# A minibinder against DarP: side-chain changes at the interface

The starting design is a 64-residue helical minibinder modelled against a largely helical surface of the dual-action ribosomal maturation protein DarP from Betaproteobacteria. All structures and outcomes here come from computation, not from measurements of binding.

Target sequence: MTTADNDTDLPLSKTRRKQAMAELQSLGEELAGLSADRLKKIDLPESLADALRQVQRMTRTDEARRRQMQYIGRLMRDIDPAPIREVLAAARGDSAVETARMHRLERLREAILADERALGEIASEFPGADLQHLRALRRAALKEQATGKPPRSYRALFRALRELAGENASETADTDSDAPDDDADEHSA

Starting binder: SFERLSARTIERLRREGVDLSEAEEAYRVLRARGAGLRGITDEELLVLFEAAARDPAAVDPFFA

In silico complex, binder last:
Amino acid sequence: MTTADNDTDLPLSKTRRKQAMAELQSLGEELAGLSADRLKKIDLPESLADALRQVQRMTRTDEARRRQMQYIGRLMRDIDPAPIREVLAAARGDSAVETARMHRLERLREAILADERALGEIASEFPGADLQHLRALRRAALKEQATGKPPRSYRALFRALRELAGENASETADTDSDAPDDDADEHSA
Amino acid sequence: SFERLSARTIERLRREGVDLSEAEEAYRVLRARGAGLRGITDEELLVLFEAAARDPAAVDPFFA
């Protein structure tokens, strides 16, 4: 009965009610952007989960989607937003970490192009790296740049670095093949 | 420059209710780990700090 306590203490000003509605609508939009796997990890009321799935299928009409999002916002008034904020914050954090990882790999590529000695650091960080292959990609990318050719080797160098980073992460996760396959764990735990 | 960025992130995390009681130590550990990686930036360390404050395992893919 948290809402009843808030109502008896002091009515929200018109401005505070607008801000509260905007925050709920913003949360709803973020939920609608989550993958199905992440949505399953939140213990949502079925009416809200159904409404979110419906809006995720709406790709064309702004009016229908806008109305559905308003309905989602109203449904969210009746639930505790803390677990939702936690999952959304985790999803934003995972995305930001992946972006940071990609940006770092891009800078490693630039460092390799600028100075071949940077490959020594690659060997240290990624012991399984094929340095001869990376050297060949480096030379080809520099030639593409010098001759104005399409940057095929330049892109391939990034993909090779990304593969090394992804392969290394797999080995660190150990030989347990794949993650546990309990993706059907939509229950409240 | 990083001090300014970290201060805003810490304030935001506190408003969100994130437990920061070990956050400064976690940051020092992350910075030490990052010092061994070529080309890691203060902005990337800040991203990792925020993710680790919520879930330490979230940064594992970055460090392999």
């Amino acid at each position: 009965m948290t809402t009843a306590d808030n109502d008896t203490d002091l009515p929200l000003s018109k401005t505070r009610r607008k801000q509260a509605m905007a925050e709920l609508q913003s949360l709803g939009e973020e939920l609608a952007g989550l993958s199905a796997d992440r949505l399953k990890k939140i213990d949502l009321p079925e009416s809200l989960a159904d409404a979110l799935r419906q809006v995720q299928r709406m790709t064309r009409t702004d009016e229908a989607r806008r109305r559905q999002m308003q309905y989602i916002g109203r449904l969210m008034r009746d639930i505790d937003p803390a677990p939702i904020r936690e999952v959304l914050a985790a999803a934003r954090g995972d995305s930001a970490v992946e972006t940071a990882r990609m940006h770092r790999l891009e800078r490693l590529r630039e460092a390799i192009l600028a100075d071949e000695r940077a490959l020594g650091e690659i060997a240290s960080e990624f012991p399984g790296a094929d340095l001869q292959h990376l050297r060949a990609l480096r030379r080809a990318a520099l030639k593409e740049q010098a001759t104005g050719k399409p940057p095929r080797s330049y892109r391939a160098l990034f993909r090779a670095l990304r593969e090394l980073a992804g392969e290394n992460a797999s080995e660190t996760a150990d030989t347990d093949s794949d993650a546990p396959d309990d993706d059907a764990d939509e229950h409240s735990a | 420059s990083f001090e300014r960025l970290s201060a805003r992130t810490i304030e935001r995390l506190r408003r969100e209710g994130v437990d920061l009681s070990e956050a400064e130590e976690a940051y020092r550990v992350l910075r030490a780990r990052g010092a061994g990686l070529r080309g890691i930036t203060d902005e990337e360390l800040l991203v990792l700090f925020e993710a680790a404050a919520r879930d330490p395992a979230a940064v594992d893919p970055f460090f392999a």

In a binder loop, Leu37 rests on target Arg104 and Glu125, while Arg38 lies against target Leu108 and pairs with Glu121. The backbones of binder Arg38 and Gly39 hydrogen-bond to target Arg104 and Arg107, respectively. From binder helix 3, Glu44, Val47, Leu48 and Arg54 together cover target Ala89, Ala96, Val97, Ala100 and Arg107. Helix 4 sets Phe62 against target Ala100, Arg101 and Arg104. This design is the first baseline, and a mutant's changes carry forward only if it improves on the baseline.

## 1. G39P and L48F

Binder Gly39 bonds through its backbone to target Arg107, and Leu48 rests on target Val97. In this mutant, predicted recognition of the target is far poorer. No reliable placement emerges. Proline may distort the loop, or phenylalanine may crowd Val97.

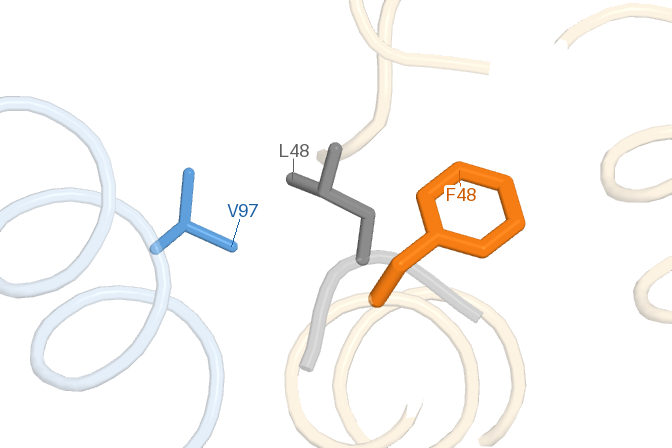
L48F is overlaid on the baseline pose beside target Val97, with the old side chain gray, the new one orange and the target residue blue. In every panel, a dashed line is a polar contact in that particular model; the text follows the consensus of the predictions, so the two can differ.

## 2. A58S and P61R

In binder helix 4, Ala58 grazes target Asp94 and Val97, and Pro61 grazes target Arg101. The pair pushes predicted binding downward. Arg61 forms a salt bridge with target Asp94 and Ser58 keeps the same light contacts, but binder Leu37 leaves target Arg104. The added charge pair apparently does not offset the costs.

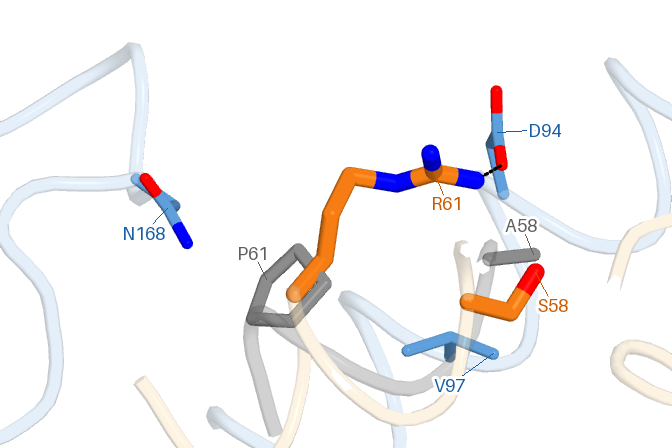
P61R and A58S appear with target Asp94, Val97 and Asn168.

## 3. E44T and F62W

Binder Glu44 touches target Ala100 and forms a salt bridge with Arg107, while binder Phe62 lies across target Ala100, Arg101 and Arg104. The computed binding outcome, relative to the baseline, is a large loss. The complex is poorly defined. Threonine lacks the charge to pair with arginine, and tryptophan may be too bulky.

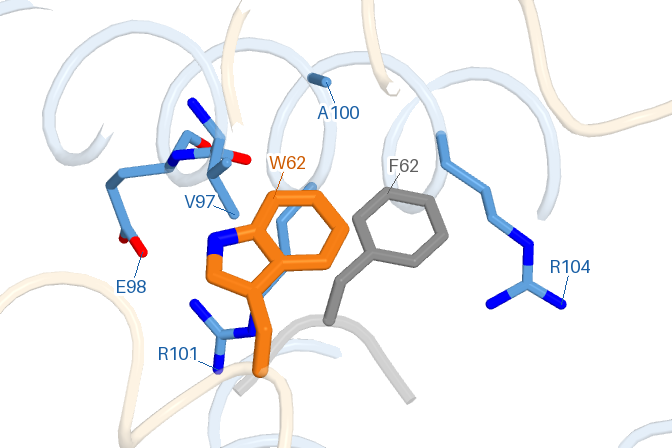
F62W is overlaid on the baseline pose near target Ala100, Arg101 and Arg104.

## 4. G39D and T41W

Both binder loop positions face target Arg107, which Gly39 hydrogen-bonds and Thr41 only brushes. These changes seem to hurt modelled binding severely. No dependable pose results, despite an acid placed near an arginine. The loop may need glycine's backbone freedom or lack room for tryptophan.

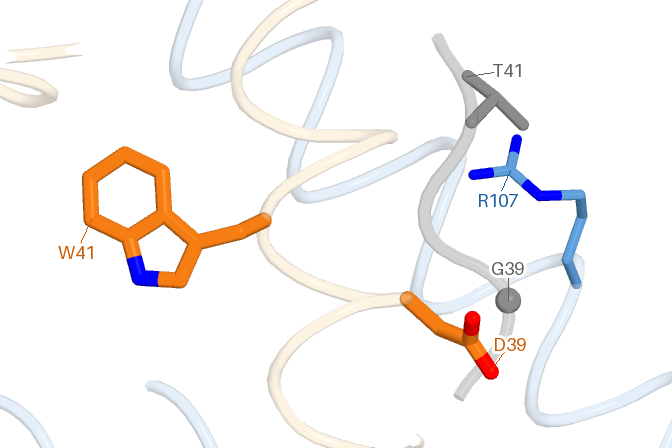
G39D and T41W are overlaid on the baseline pose beside target Arg107.

## 5. R54V and F62E

Binder Arg54 meets target Ala89, and Phe62 covers target Ala100, Arg101 and Arg104. Predicted recognition is much poorer in this mutant. Its position on the target is uncertain. Glutamate probably cannot replace a ring lying on the arginines' hydrocarbon stems, although R54V may contribute.

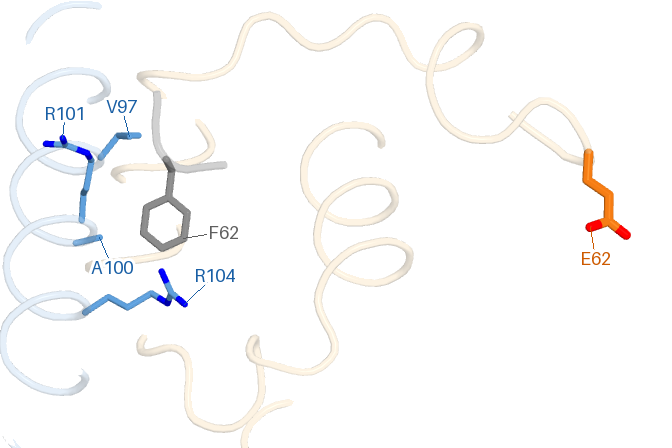
F62E is overlaid on the baseline pose among target Val97, Ala100, Arg101 and Arg104.

## 6. E24Y and A53V

Neither Glu24 in binder helix 2 nor Ala53 in helix 3 touches the target consistently. Together, the changes push predicted binding sharply upward, and this mutant becomes the baseline.

The new side chains also make no steady target contact. The pose shifts, with binder Arg54 moving from target Ala89 to Ala90 and binder Leu37 loosening from target Arg104. These contacts do not explain the gain. The larger nonpolar surfaces might improve the binder's internal packing, but neither change can be credited alone.

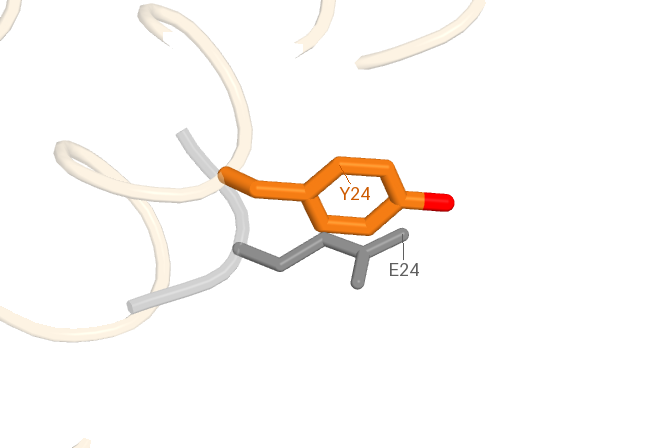
E24Y is shown with the earlier binder overlaid on the new pose and no target residue close enough to draw.

## 7. E44W and P61Q

Binder Glu44 contacts target Ala100 and Arg107, while Pro61 skims target Val97 and Arg101. Against the new baseline, the predicted binding outcome is a heavy loss. No clear docking arrangement remains, plausibly because a large neutral ring replaces the salt-bridging acid.

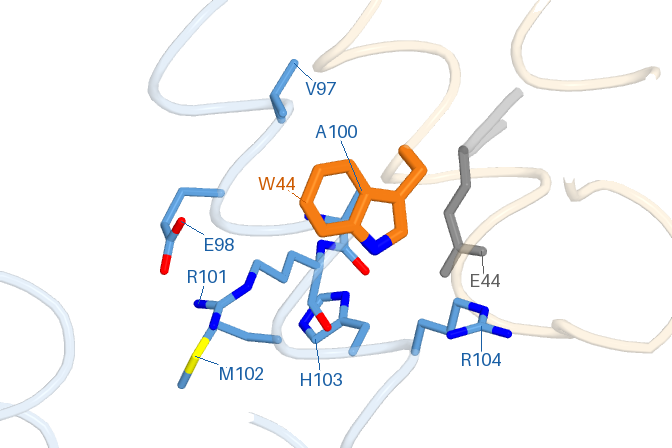
E44W is overlaid on the baseline pose near target Ala100, His103 and Arg104.

## 8. R38A and E44D

In this baseline, binder Arg38 has no steady partner, and Glu44 still meets target Ala100 and Arg107. The pair seems roughly binding-neutral in the prediction and is not kept.

Asp44 retains the salt bridge but not the Ala100 contact, which suggests that charge matters more than length here. In a shifted pose, binder Ala38 touches target Glu121 and bonds through its backbone to Arg104. Binder Leu37, Ile40 and Thr41 settle on target Glu125, Arg104 and Arg107, respectively, while binder Val47 leaves target Val97.

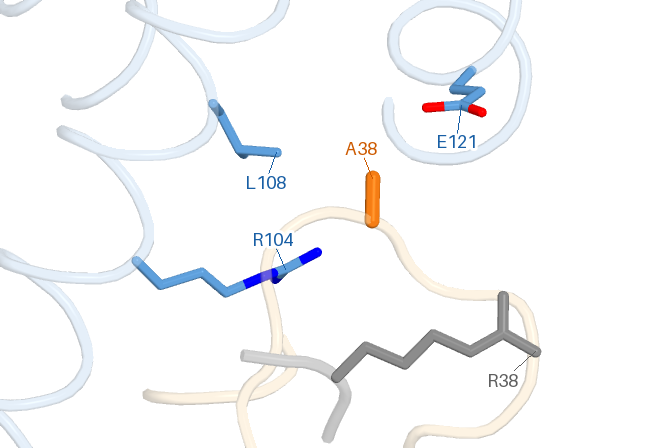
R38A appears with target Arg104, Leu108 and Glu121, the earlier binder overlaid on the new pose.

## 9. A35K and A58I

Binder loop residue Ala35 has no consistent target contact, and Ala58 lightly touches target Asp94 and Val97. In this mutant, computed recognition is far poorer. No trustworthy pose is found. Branched isoleucine may crowd the target helix, though an effect of the lysine cannot be excluded.

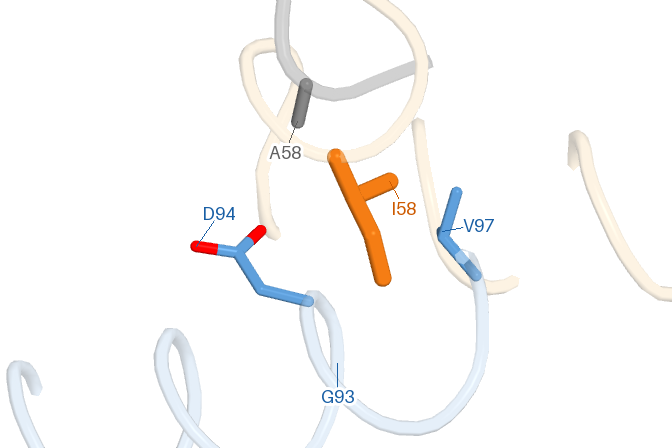
A58I is overlaid on the baseline pose beside target Gly93, Asp94 and Val97.

## 10. P61V and F62L

Binder Pro61 brushes target Val97 and Arg101, and Phe62 sits on target Ala100, Arg101 and Arg104. The changes drive expected binding steeply downward. The interface is unresolved. Leucine is hydrophobic but lacks the flat face this patch may need, and replacing proline could alter the local backbone.

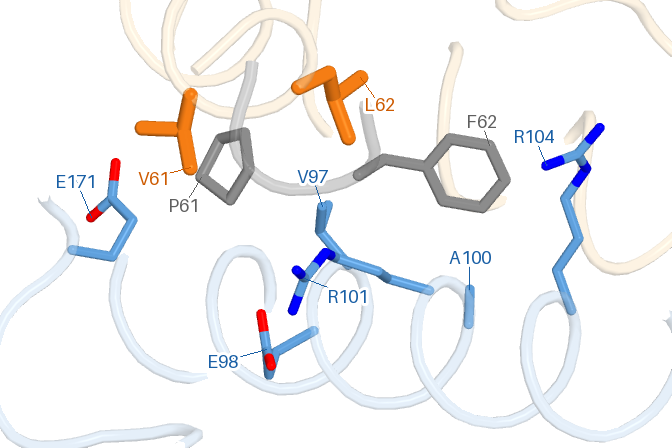
F62L and P61V are overlaid on the baseline pose near target Val97, Ala100, Arg101 and Arg104.

## 11. R38Y and A64E

Binder Arg38 lacks a steady contact, and terminal Ala64 grazes target Arg101, Ala165 and Asn168. The predicted binding outcome is a gain, and both changes join Tyr24 and Val53 in the baseline.

Tyr38 lies against target Leu108, Glu125 and Phe126, hydrogen-bonds to Glu121 and makes a backbone hydrogen bond to Arg104. As the pose shifts, binder Ala35 reaches target Phe126 and binder Phe63 reaches target Ala169. Glu64 only brushes target Arg101 and Arg162. A ring with a polar tip plausibly suits the mixed nonpolar and acidic patch, but the two changes are not tested separately.

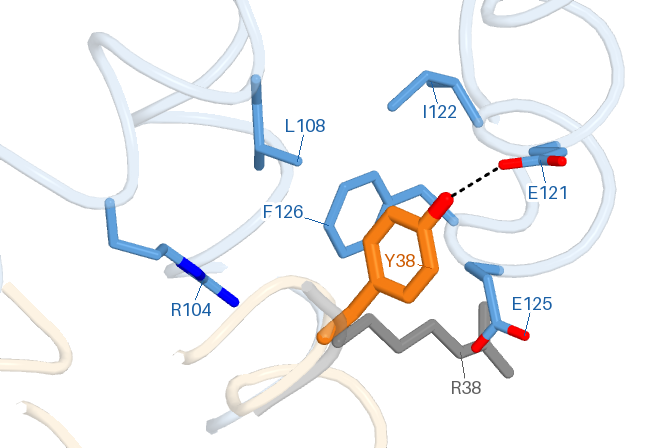
R38Y appears with target Arg104, Leu108, Glu121, Glu125 and Phe126, the earlier binder overlaid on the new pose.

## 12. E44V and F62E

Binder Glu44 pairs with target Arg107, and Phe62 covers the patch around target Ala100. These changes seem to damage predicted binding badly. The binder finds no definite placement, probably because it gives up both the salt bridge and the aromatic packing.

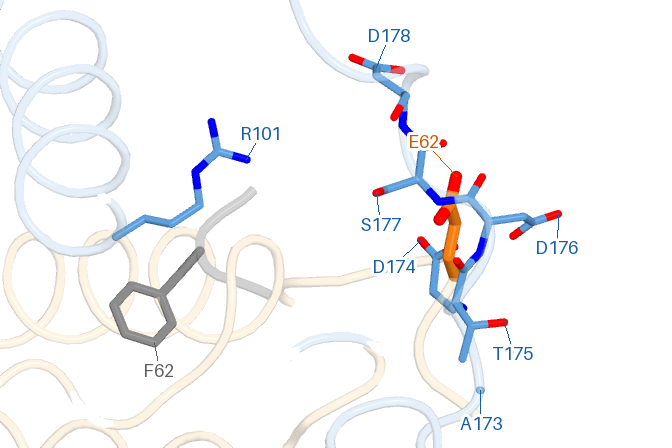
F62E is overlaid on the baseline pose near target Arg101, Asp174, Asp176 and Asp178.

## 13. A35P and Y38R

Binder Ala35 rests on target Phe126, and Tyr38 engages target Arg104, Leu108, Glu121, Glu125 and Phe126. Modelled recognition is much poorer in this mutant. The pose shifts and both new residues make only glancing contacts. Binder Gly36 loses a backbone hydrogen bond to target Arg104, and binder Phe63 leaves target Ala169. Removing the ring and stiffening the loop may both contribute.

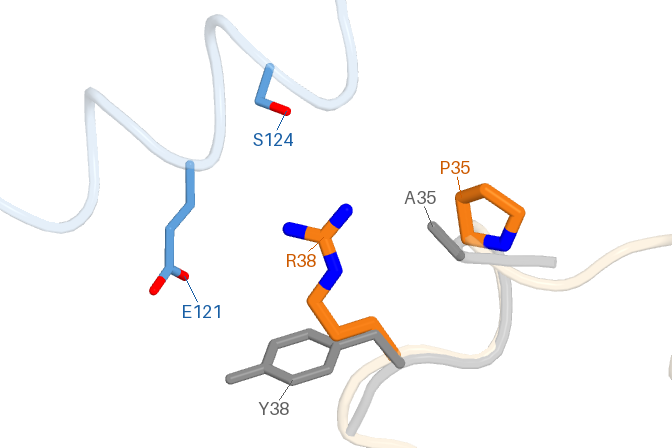
Y38R and A35P appear with target Glu121 and Ser124, the earlier binder overlaid on the new pose.

## 14. G39K and L48I

Binder Gly39 hydrogen-bonds to target Arg107, and Leu48 contacts target Val97. The pair sends predicted binding far downward. No pose is well supported. As with proline and aspartate, lysine may disfavor a loop shape that glycine allows, although isoleucine could also fit the helix less well.

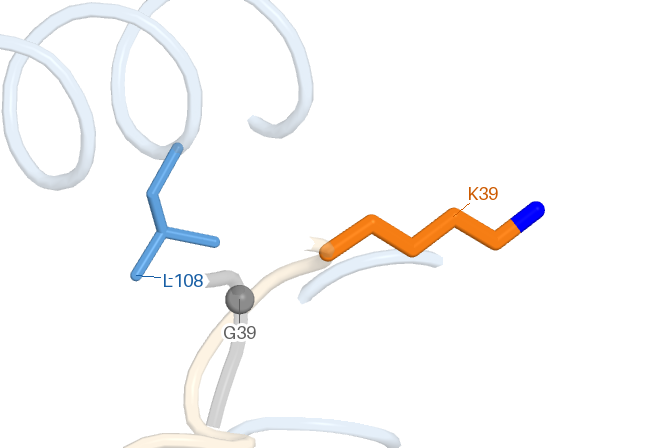
G39K appears with target Leu108.

## 15. I40Q and E44I

Binder loop residue Ile40 skims target Arg104 and Arg107, while Glu44 meets target Ala100 and Arg107. Compared with the baseline, the computed binding outcome is a large loss. The binding geometry is uncertain. Isoleucine cannot form the salt bridge, a likely cost shared by every uncharged replacement tried at position 44.

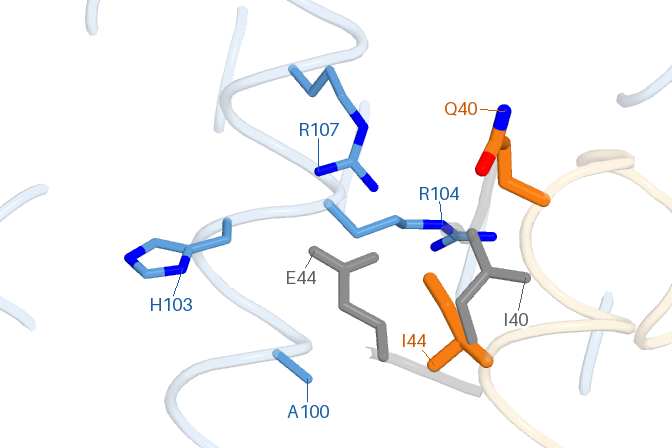
E44I and I40Q are overlaid on the baseline pose near target Ala100, His103, Arg104 and Arg107.

## 16. L37D and F63L

Binder Leu37 grazes target Arg104, and Phe63 in helix 4 rests on target Ala169. The changes seem to hurt predicted binding greatly. No reliable complex emerges. The modest original contacts do not explain so large an effect, so these residues may also support the binder's fold.

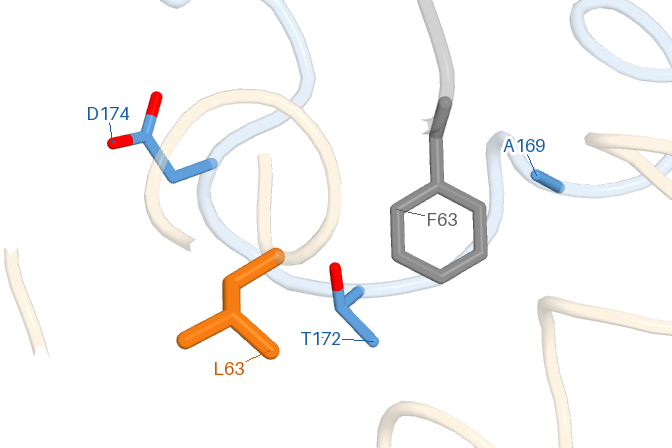
F63L is overlaid on the baseline pose beside target Ala169, Thr172 and Asp174.

## 17. Y38F and E64A

Binder Tyr38 hydrogen-bonds to target Glu121 amid Leu108, Glu125 and Phe126, while binder Glu64 brushes target Arg101 and Arg162. These changes push expected binding downward.

Phe38 keeps the backbone bond to target Arg104 and lies against Leu108, Ala111, Ala118 and Glu121, without the Glu121 hydrogen bond. In the shifted pose, binder Ala64 replaces Phe63 on target Ala169, and binder Arg54 reaches target Ala89. Binder Ala35 and Gly36 lose target Phe126 and Arg104, respectively. The tyrosine hydroxyl may hold the loop in register, though E64A could also matter.

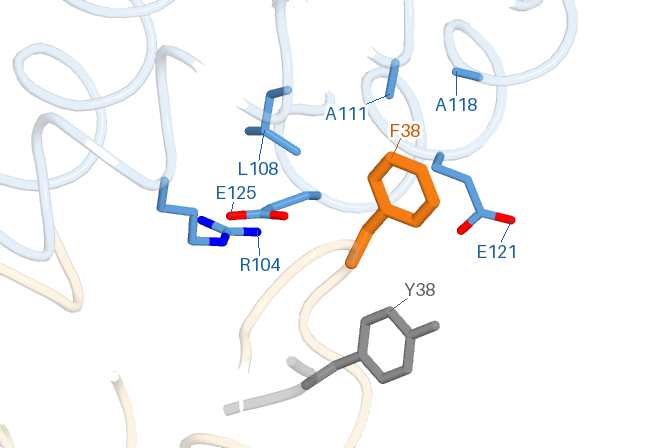
Y38F appears with target Leu108, Ala111, Ala118 and Glu121, the earlier binder overlaid on the new pose.

## 18. A58R and P61E

Binder Ala58 lightly touches target Asp94 and Val97, and Pro61 skims target Val97, Glu98 and Arg101. In this mutant, predicted recognition is far poorer. No convincing pose forms, although opposite charges lie nearby. Long side chains may not fit where these helices approach each other.

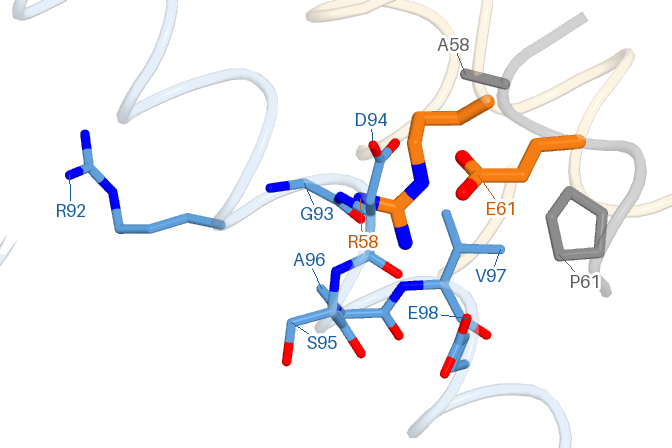
A58R and P61E are overlaid on the baseline pose near target Asp94, Val97 and Glu98.

## What DarP wants from a binder

The best design is mutant 11, carrying E24Y, R38Y, A53V and A64E. Its predicted binding is far better than that of the starting design, and its interface is modelled with confidence.

Final binder: SFERLSARTIERLRREGVDLSEAYEAYRVLRARGAGLYGITDEELLVLFEAAVRDPAAVDPFFE

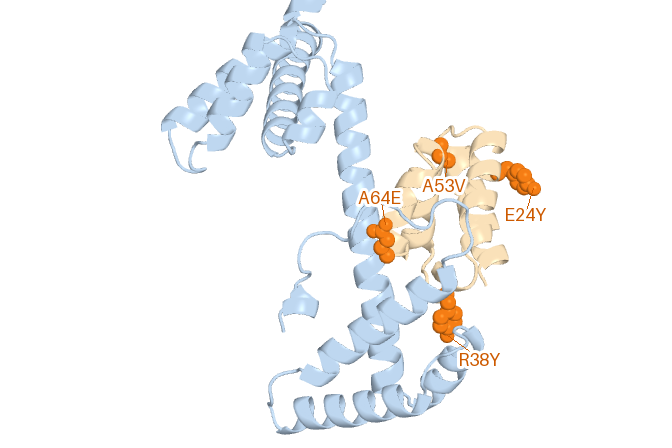
The final complex shows the target in pale blue, the binder in pale orange and the side chains that differ from the start as orange spheres.

Because all changes come in pairs, preferences at single positions are inferences. In the binder loop, the predictions favor tyrosine at 38 for the target's Leu108, Glu121 and Phe126 patch, with Gly36 and Gly39 offering backbone hydrogen bonds to target Arg104 and Arg107.

On binder helix 3, they favor an acid at 44 opposite target Arg107. The best design also keeps aliphatic Val47 and Leu48 over the target's Ala96 and Val97 surface, and its Arg54 rests on target Ala90 and forms a salt bridge with Asp94. On helix 4, the predictions favor phenylalanine at 62 across target Ala100, Arg101 and Arg104, and at 63 against target Ala169. Binder Tyr24 and Val53 are favored together despite making no steady target contact.

The changes to avoid in the binder, by these predictions, are removing the charge at 44, replacing Gly39 or Phe62, and placing larger side chains at 58 and 61, even where a new salt bridge looks available.